Student: The target is a DUF2524 family protein from Bacillales, possibly just one domain of it. Its sequence is MENHTEHSWKEDQLIAQLHNSVDNAFDAVGQAHTNPTEEKRQDAREKIQHAERSFKNAVEARGEIEPIIRLKEQLFKSKESYQKLH

The starting binder is a nanobody with the sequence EVQLQASGGGFVQPGGSLRLSCAASGSISSINVIGWFRQAPGKEREFVSAISLRRPDYSYYADSVKGRFTISRDNSKNTVYLQMNSLRAEDTATYYCAPIPNGPDDDDYDYWGQGTQVTVSS

A model of the two together, with the target as the first chain:
Amino acid sequence: MENHTEHSWKEDQLIAQLHNSVDNAFDAVGQAHTNPTEEKRQDAREKIQHAERSFKNAVEARGEIEPIIRLKEQLFKSKESYQKLH
Amino acid sequence: EVQLQASGGGFVQPGGSLRLSCAASGSISSINVIGWFRQAPGKEREFVSAISLRRPDYSYYADSVKGRFTISRDNSKNTVYLQMNSLRAEDTATYYCAPIPNGPDDDDYDYWGQGTQVTVSS
């Protein structure tokens, strides 16, 4: 069985990318709470959707290891905060 | 925009150590995760390590460097460090620091700054 070494290091890169996207979703939701315009609400929704795709990719690559579980919890909180927007 | 400057490279014998620095300036509020990448002549650029600027306890490493390299940051200076120990000839490359993109389909990897050369040779 042949291992794909490039695939393995790209898997850790996927987790770093998930971290960045979860933080971006958090920021976008915060901005929408501070300045609740349709533009800010739309941006928050798009960032959440992006983070959800990044989460799926990271889980597929590495499973539910500790960094990914922590980021899932952070994303869930951002989604809850998004649902409270006016 | 944001500016990232890598430095600290040099010549070192196998088994030696180097510390690289990545200084961030400009519009840094939009950067959440900084990564180190490397590229040897004739090879593809590869991921080395990454660290969160907001959550300093979170760091990531390629399997090839785990246990030998340590990434860290200085909270007061927006500077990220890569401590490289137990260096091998295979670690010879130009090292770059760059923001981590927002996801696997993000194509904004075109903004590479100047790299710093690391050469590991007898």

Where does it sit?

Tutor: On a helical surface that includes target Ala16, His19, Asn20, Asp23 and Arg70, which it meets with all three CDR loops and some framework. Numbering is sequential along each chain. The structures and binding effects discussed here are computed, not measured. Each step is compared with the reference, the best design so far.

Student: The first step makes A50M and P104H in the binder. Ala50 in CDR2 grazes target Ala16, and Pro104 in CDR3 rests on target Ser54 and Asn57. What happens?

Tutor: The pair scores below the start and is dropped. No reliable pose emerges. Methionine may be too bulky, or the loop may need proline's rigidity.

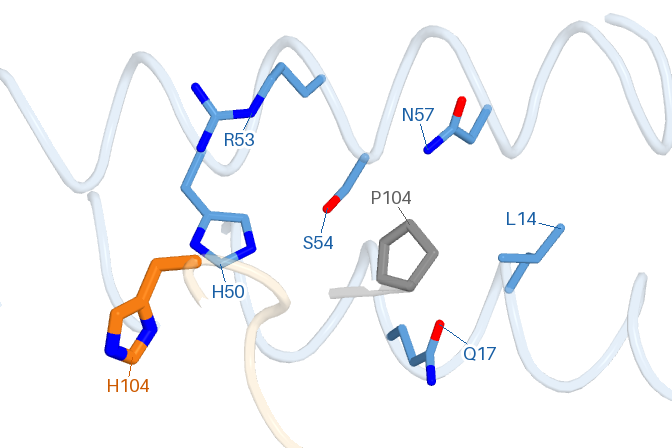
P104H is overlaid on the earlier pose near target Ser54 and Asn57, with the old side chain gray, the new one orange and target residues blue. Only one of the repeated predictions is pictured each time, with dashes for its possible hydrogen bonds; only those that persist from model to model count as bonds in the text.

Student: What about P101S and N102F? Pro101 lies against target Gln17, with a backbone hydrogen bond to Asn20. Asn102 hydrogen-bonds to target Asn20 and Asn24.

Tutor: They score level with the reference, which stays. Ser101 makes only faint contact, while Phe102 leans on target His50. New packing may offset the lost hydrogen bonds.

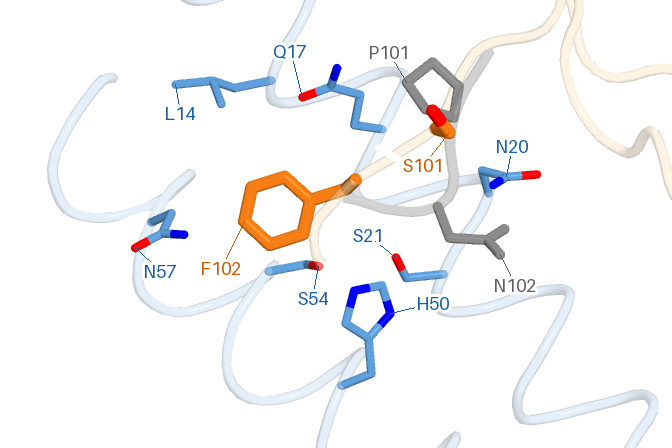
P101S and N102F are shown with target Gln17, Asn20 and His50.

Student: Next is I100F. This CDR3 isoleucine contacts target Ala16, Gln17 and Asn20, and its backbone hydrogen-bonds to Asn20.

Tutor: It scores far above the start and becomes the reference. Phe100 keeps those contacts and reaches target Gln13, while binder Asn32 gains a hydrogen bond to target Asp27. The broad ring probably covers more of the helix, lying over the small alanine and the carbon stems of its polar neighbors.

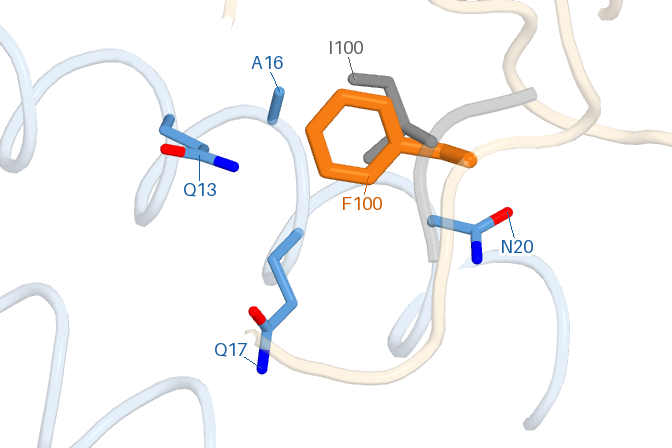
I100F is shown with target Gln13, Ala16, Gln17 and Asn20.

Student: And A50D with G103A? Ala50 just brushes target Ala16, and Gly103 in CDR3 does the same to target Gln17.

Tutor: These are expected to hurt badly and are discarded. Asp50 contacts target Ala16 and hydrogen-bonds to His19, while Ala103 has no stable contact. The pose shifts, adding contacts elsewhere but pulling binder Asn32 from target Asp23 and Asp27, and binder Phe47 from target Gln13. Both larger residues tried at 50 accompany a decline, suggesting limited room, though neither comes alone.

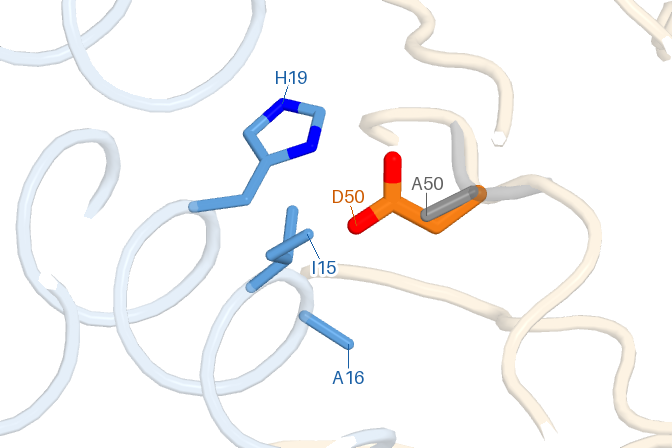
A50D is shown with target Ala16 and His19, the old binder overlaid on the new pose.

Student: How do S52T and R54L fare in CDR2? Ser52 touches and hydrogen-bonds to target His19, and Arg54 forms a salt bridge with target Asp27.

Tutor: They tie with the reference, so neither is kept. Thr52 still touches His19, and Leu54 meets target Asp23, but binder Val33 and Tyr60 lose their packing on His19. The salt bridge appears replaceable.

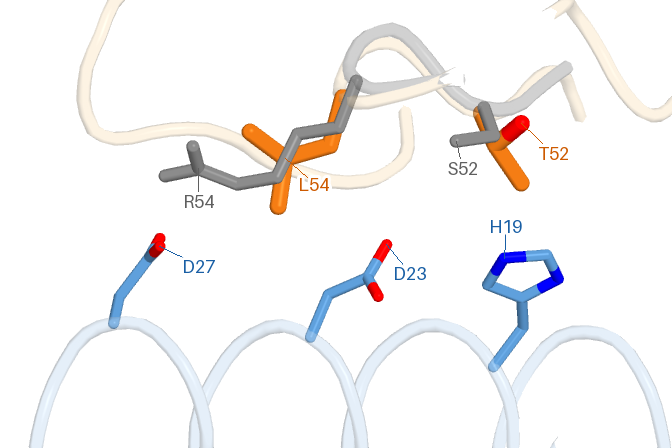
S52T and R54L are shown with target His19, Asp23 and Asp27.

Student: Take S52Y with N102T. Ser52 has its bond to target His19, while Asn102 now only skims target Gln17, Asn20 and His50.

Tutor: This variant scores far below the reference and is set aside. It has no dependable pose. Since threonine seems tolerated at 52, a tyrosine ring may simply crowd His19, although N102T could contribute.

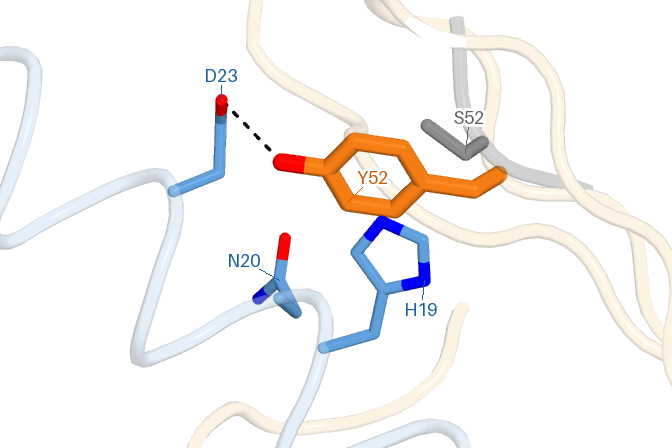
S52Y is shown with target His19, Asn20 and Asp23.

Student: What of R55K and Y58F, both in CDR2? Arg55 forms a salt bridge with target Asp23. Tyr58 lies against target His19 and Arg70, hydrogen-bonding to the latter.

Tutor: No real change is expected, and the reference stands. Lys55 sits near the like charge of Arg70, and Phe58 retains only the His19 contact. The contacts don't explain why these losses cost so little.

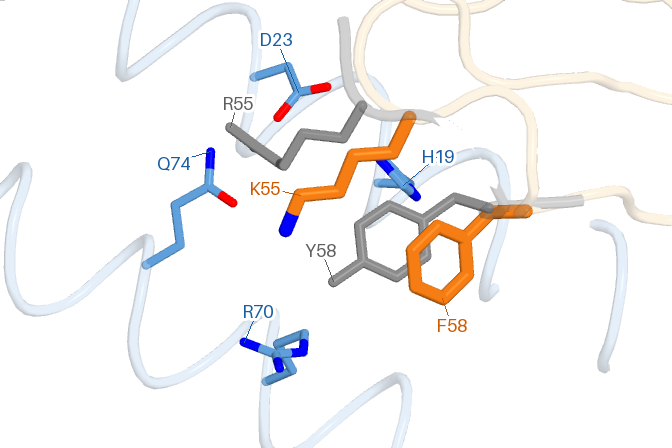
R55K and Y58F are shown with target His19, Asp23 and Arg70.

Student: Then come F100G and Y109S. Phe100 covers target Gln13, Ala16, Gln17 and Asn20, while Tyr109 in CDR3 has no lasting contact here.

Tutor: A large drop puts the pair well below the reference, so it is rejected. No convincing pose remains. Glycine removes the side chain and loosens the loop, a likely cause given the gain from I100F alone, though Tyr109 might also support the loop.

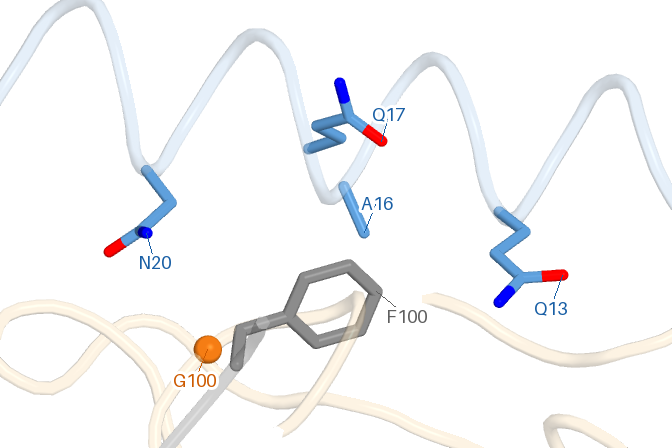
F100G is overlaid on the earlier pose beside target Gln13, Ala16, Gln17 and Asn20.

Student: What about P56W in CDR2 and D105Y in CDR3? Neither old residue touches the target consistently.

Tutor: They are expected to help, and both enter the reference. Trp56 spreads across target His19, Arg70, Leu71 and Gln74, and binder Asp63 picks up contact with target Ser8. Tyr105 finds no stable partner. The large indole, well suited to leucine and arginine neighbors, is the likelier contributor, but this step cannot separate the two.

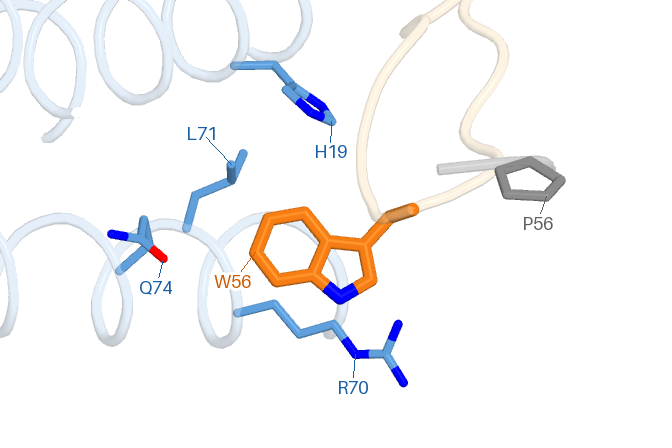
P56W is shown with target His19, Arg70, Leu71 and Gln74, the old binder overlaid on the new pose.

Student: Now V33N and W56Q. Val33 in CDR1 sits against target His19 and Asn20, and Trp56 has the contacts you just described.

Tutor: Together they score far below the reference and go no further. The pose becomes uncertain. Two hydrophobic side chains turn polar at once, so lost packing is plausible, but the blame cannot be divided.

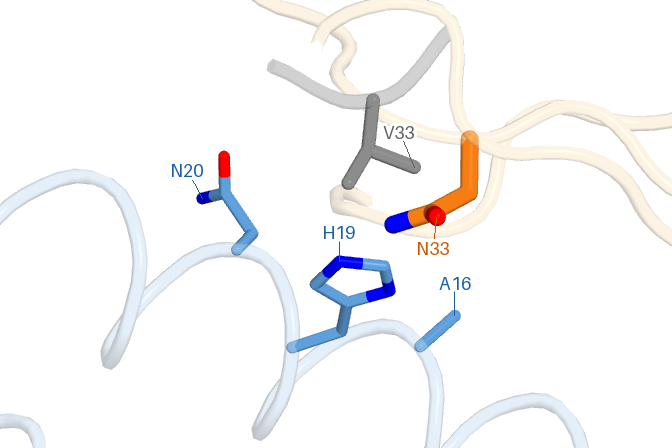
V33N is shown with target Ala16, His19 and Asn20.

Student: And I34L with W56R? Ile34 in CDR1 has no regular target contact, while Trp56 spans target His19, Arg70, Leu71 and Gln74.

Tutor: The score is about even, so the reference holds. Leu34 stays out of contact, Arg56 lies against Arg70, and binder Tyr58 gains contact with target Glu66. Arginine's long stem and flat tip may partly stand in for the indole, despite the like charges.

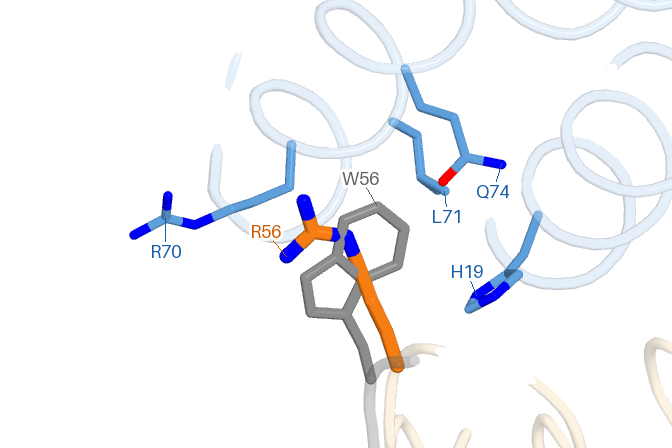
W56R is shown with target His19, Arg70, Leu71 and Gln74.

Student: How about R55M and Y58E? Arg55 rests on target Asp23 and forms a salt bridge with it. Tyr58 now contacts target His19 and Pro67.

Tutor: The pair is expected to hurt and is not kept. Met55 merely grazes target Gln74. Glu58 touches His19 and forms a salt bridge with target Arg70, while binder Ser52 regains its His19 hydrogen bond. Those gains apparently cannot repay losing the ring at 58, the charge at 55, or both.

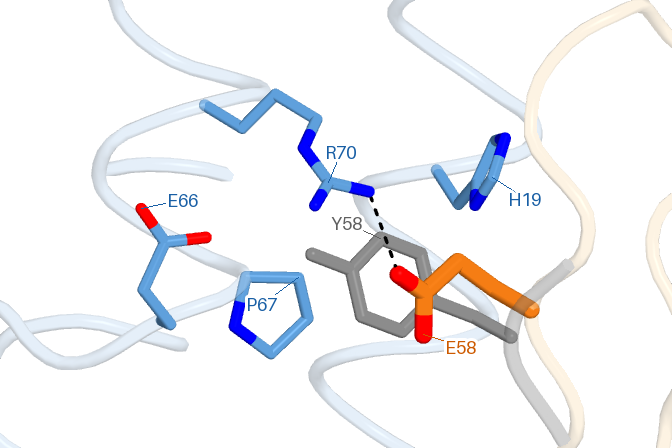
Y58E is shown with target His19, Glu66, Pro67 and Arg70.

Student: Consider Y58S and S59Y. Tyr58 lies on target His19 and Pro67, and neighboring Ser59 has no steady partner.

Tutor: That scores far below the reference and is dropped. No trustworthy pose is found. Serine is probably too short to replace the ring, and a tyrosine one position along may face the wrong way or do harm itself.

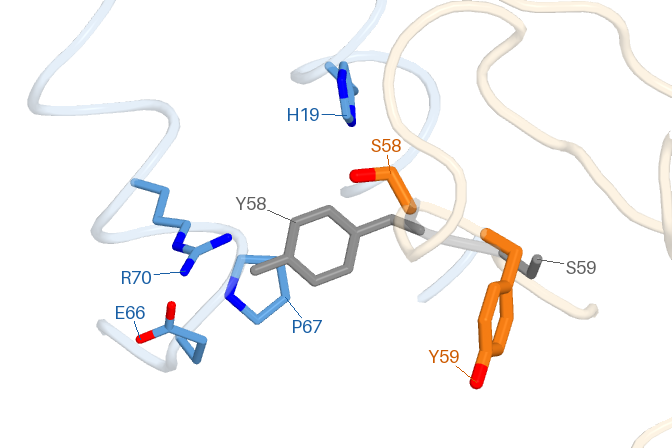
Y58S and S59Y are overlaid on the earlier pose near target His19, Pro67 and Arg70.

Student: What happens with W56P and Y58F? Trp56 contacts target His19, Arg70, Leu71 and Gln74, and Tyr58 contacts target His19 and Pro67.

Tutor: They are expected to hurt greatly, so the reference is unchanged. Pro56 makes no lasting contact, Phe58 meets His19 and Arg70, and the pose shifts, with binder Asp63 leaving target Ser8. Y58F seemed tolerable earlier, which points toward the lost tryptophan without proving it.

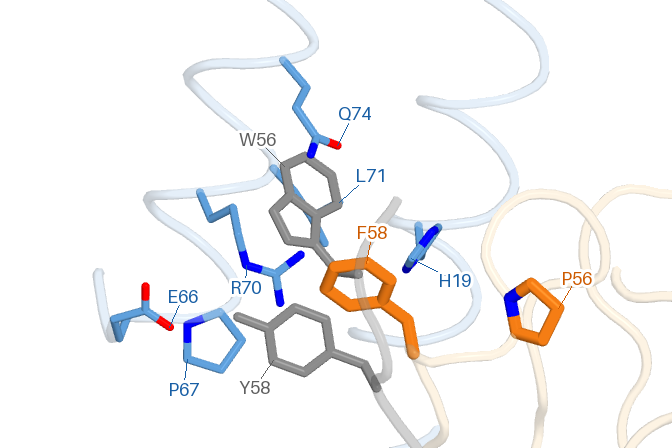
W56P and Y58F are shown with target His19, Arg70, Leu71 and Gln74.

Student: Next are S52G and R54Y. Ser52 touches target His19, and Arg54 has its salt bridge to target Asp27.

Tutor: This pair scores above the reference and replaces it. Yet Gly52 only brushes His19, and Tyr54 makes light contact with His19 and target Asp23. These contacts don't account for the gain, though glycine might let the loop settle more comfortably.

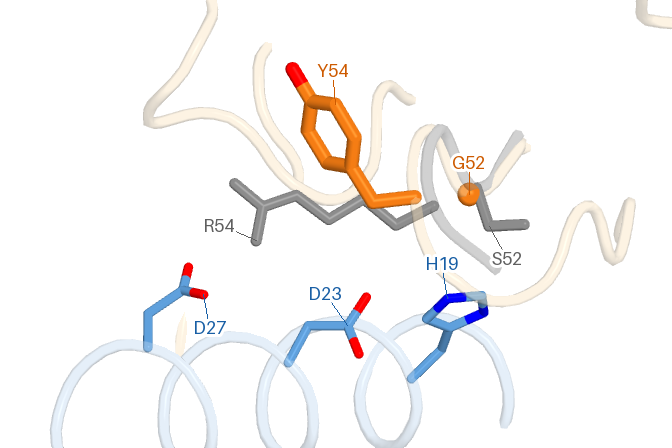
S52G and R54Y are shown with target His19, Asp23 and Asp27.

Student: And N32S with V33T in CDR1? Asn32 touches target Asp23 and hydrogen-bonds to Asn24 and Asp27. Val33 rests on target His19 and Asn20.

Tutor: They score below the reference and are left out. Ser32 keeps only the Asn24 bond, and Thr33 hydrogen-bonds to Asn20 but leaves His19. Despite gains elsewhere, including a salt bridge from binder Glu44 to target Lys10, binder Tyr58 loses its hold on target Glu66 and Pro67, and binder Arg55 leaves target Phe26. Asparagine's reach and valine's nonpolar surface may both matter.

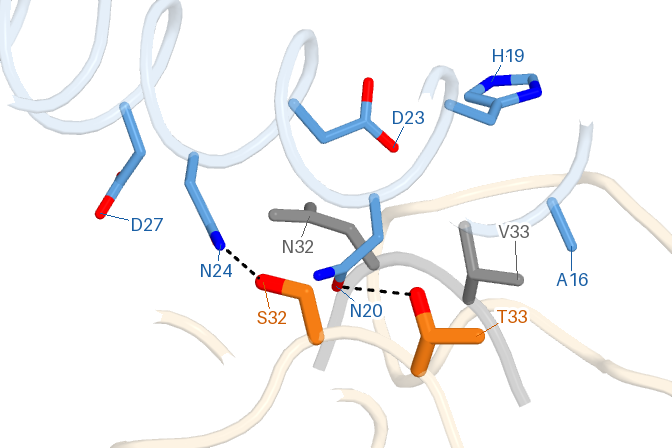
N32S and V33T are shown with target His19, Asn20, Asn24 and Asp27.

Student: Which design comes out best overall?

Tutor: The one carrying S52G, R54Y, P56W, I100F and D105Y. It scores far above the start, and its predicted interface is confident. Its sequence is EVQLQASGGGFVQPGGSLRLSCAASGSISSINVIGWFRQAPGKEREFVSAIGLYRWDYSYYADSVKGRFTISRDNSKNTVYLQMNSLRAEDTATYYCAPFPNGPYDDDYDYWGQGTQVTVSS

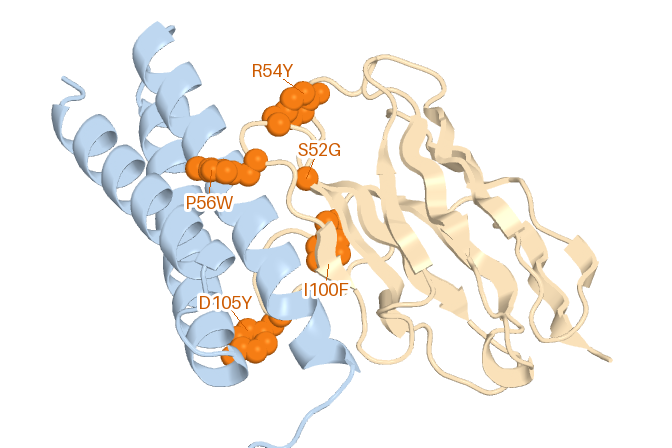
The final complex has the target in pale blue, the binder in pale orange and the side chains that differ from the start as orange spheres.

Student: So what does this target want from a binder?

Tutor: The predictions favor aromatic rings laid over its helices. The clearest case is binder Phe100 on target Ala16, Gln17 and Asn20. They also favor a large, flat-ended side chain at 56, tryptophan or perhaps arginine, against target Arg70, and a ring at 58 near target His19 and Pro67. Binder Phe47 and Tyr60 extend the interface, although neither is varied.

In CDR1 they favor nonpolar Val33 against target His19 and Asn20, with Asn32 hydrogen-bonding to target Asn24 and Asp27. Binder Asn102 also bonds to target Asn20 and Asn24, but seems replaceable, as does the salt bridge from binder position 54.

They disfavor bulk at 50 and 52, polar residues at 33, and stripping the rings from 58 or 100. Most of these lessons come from paired substitutions and so remain tentative, but a new hydrogen bond or salt bridge does not appear to make up for lost packing.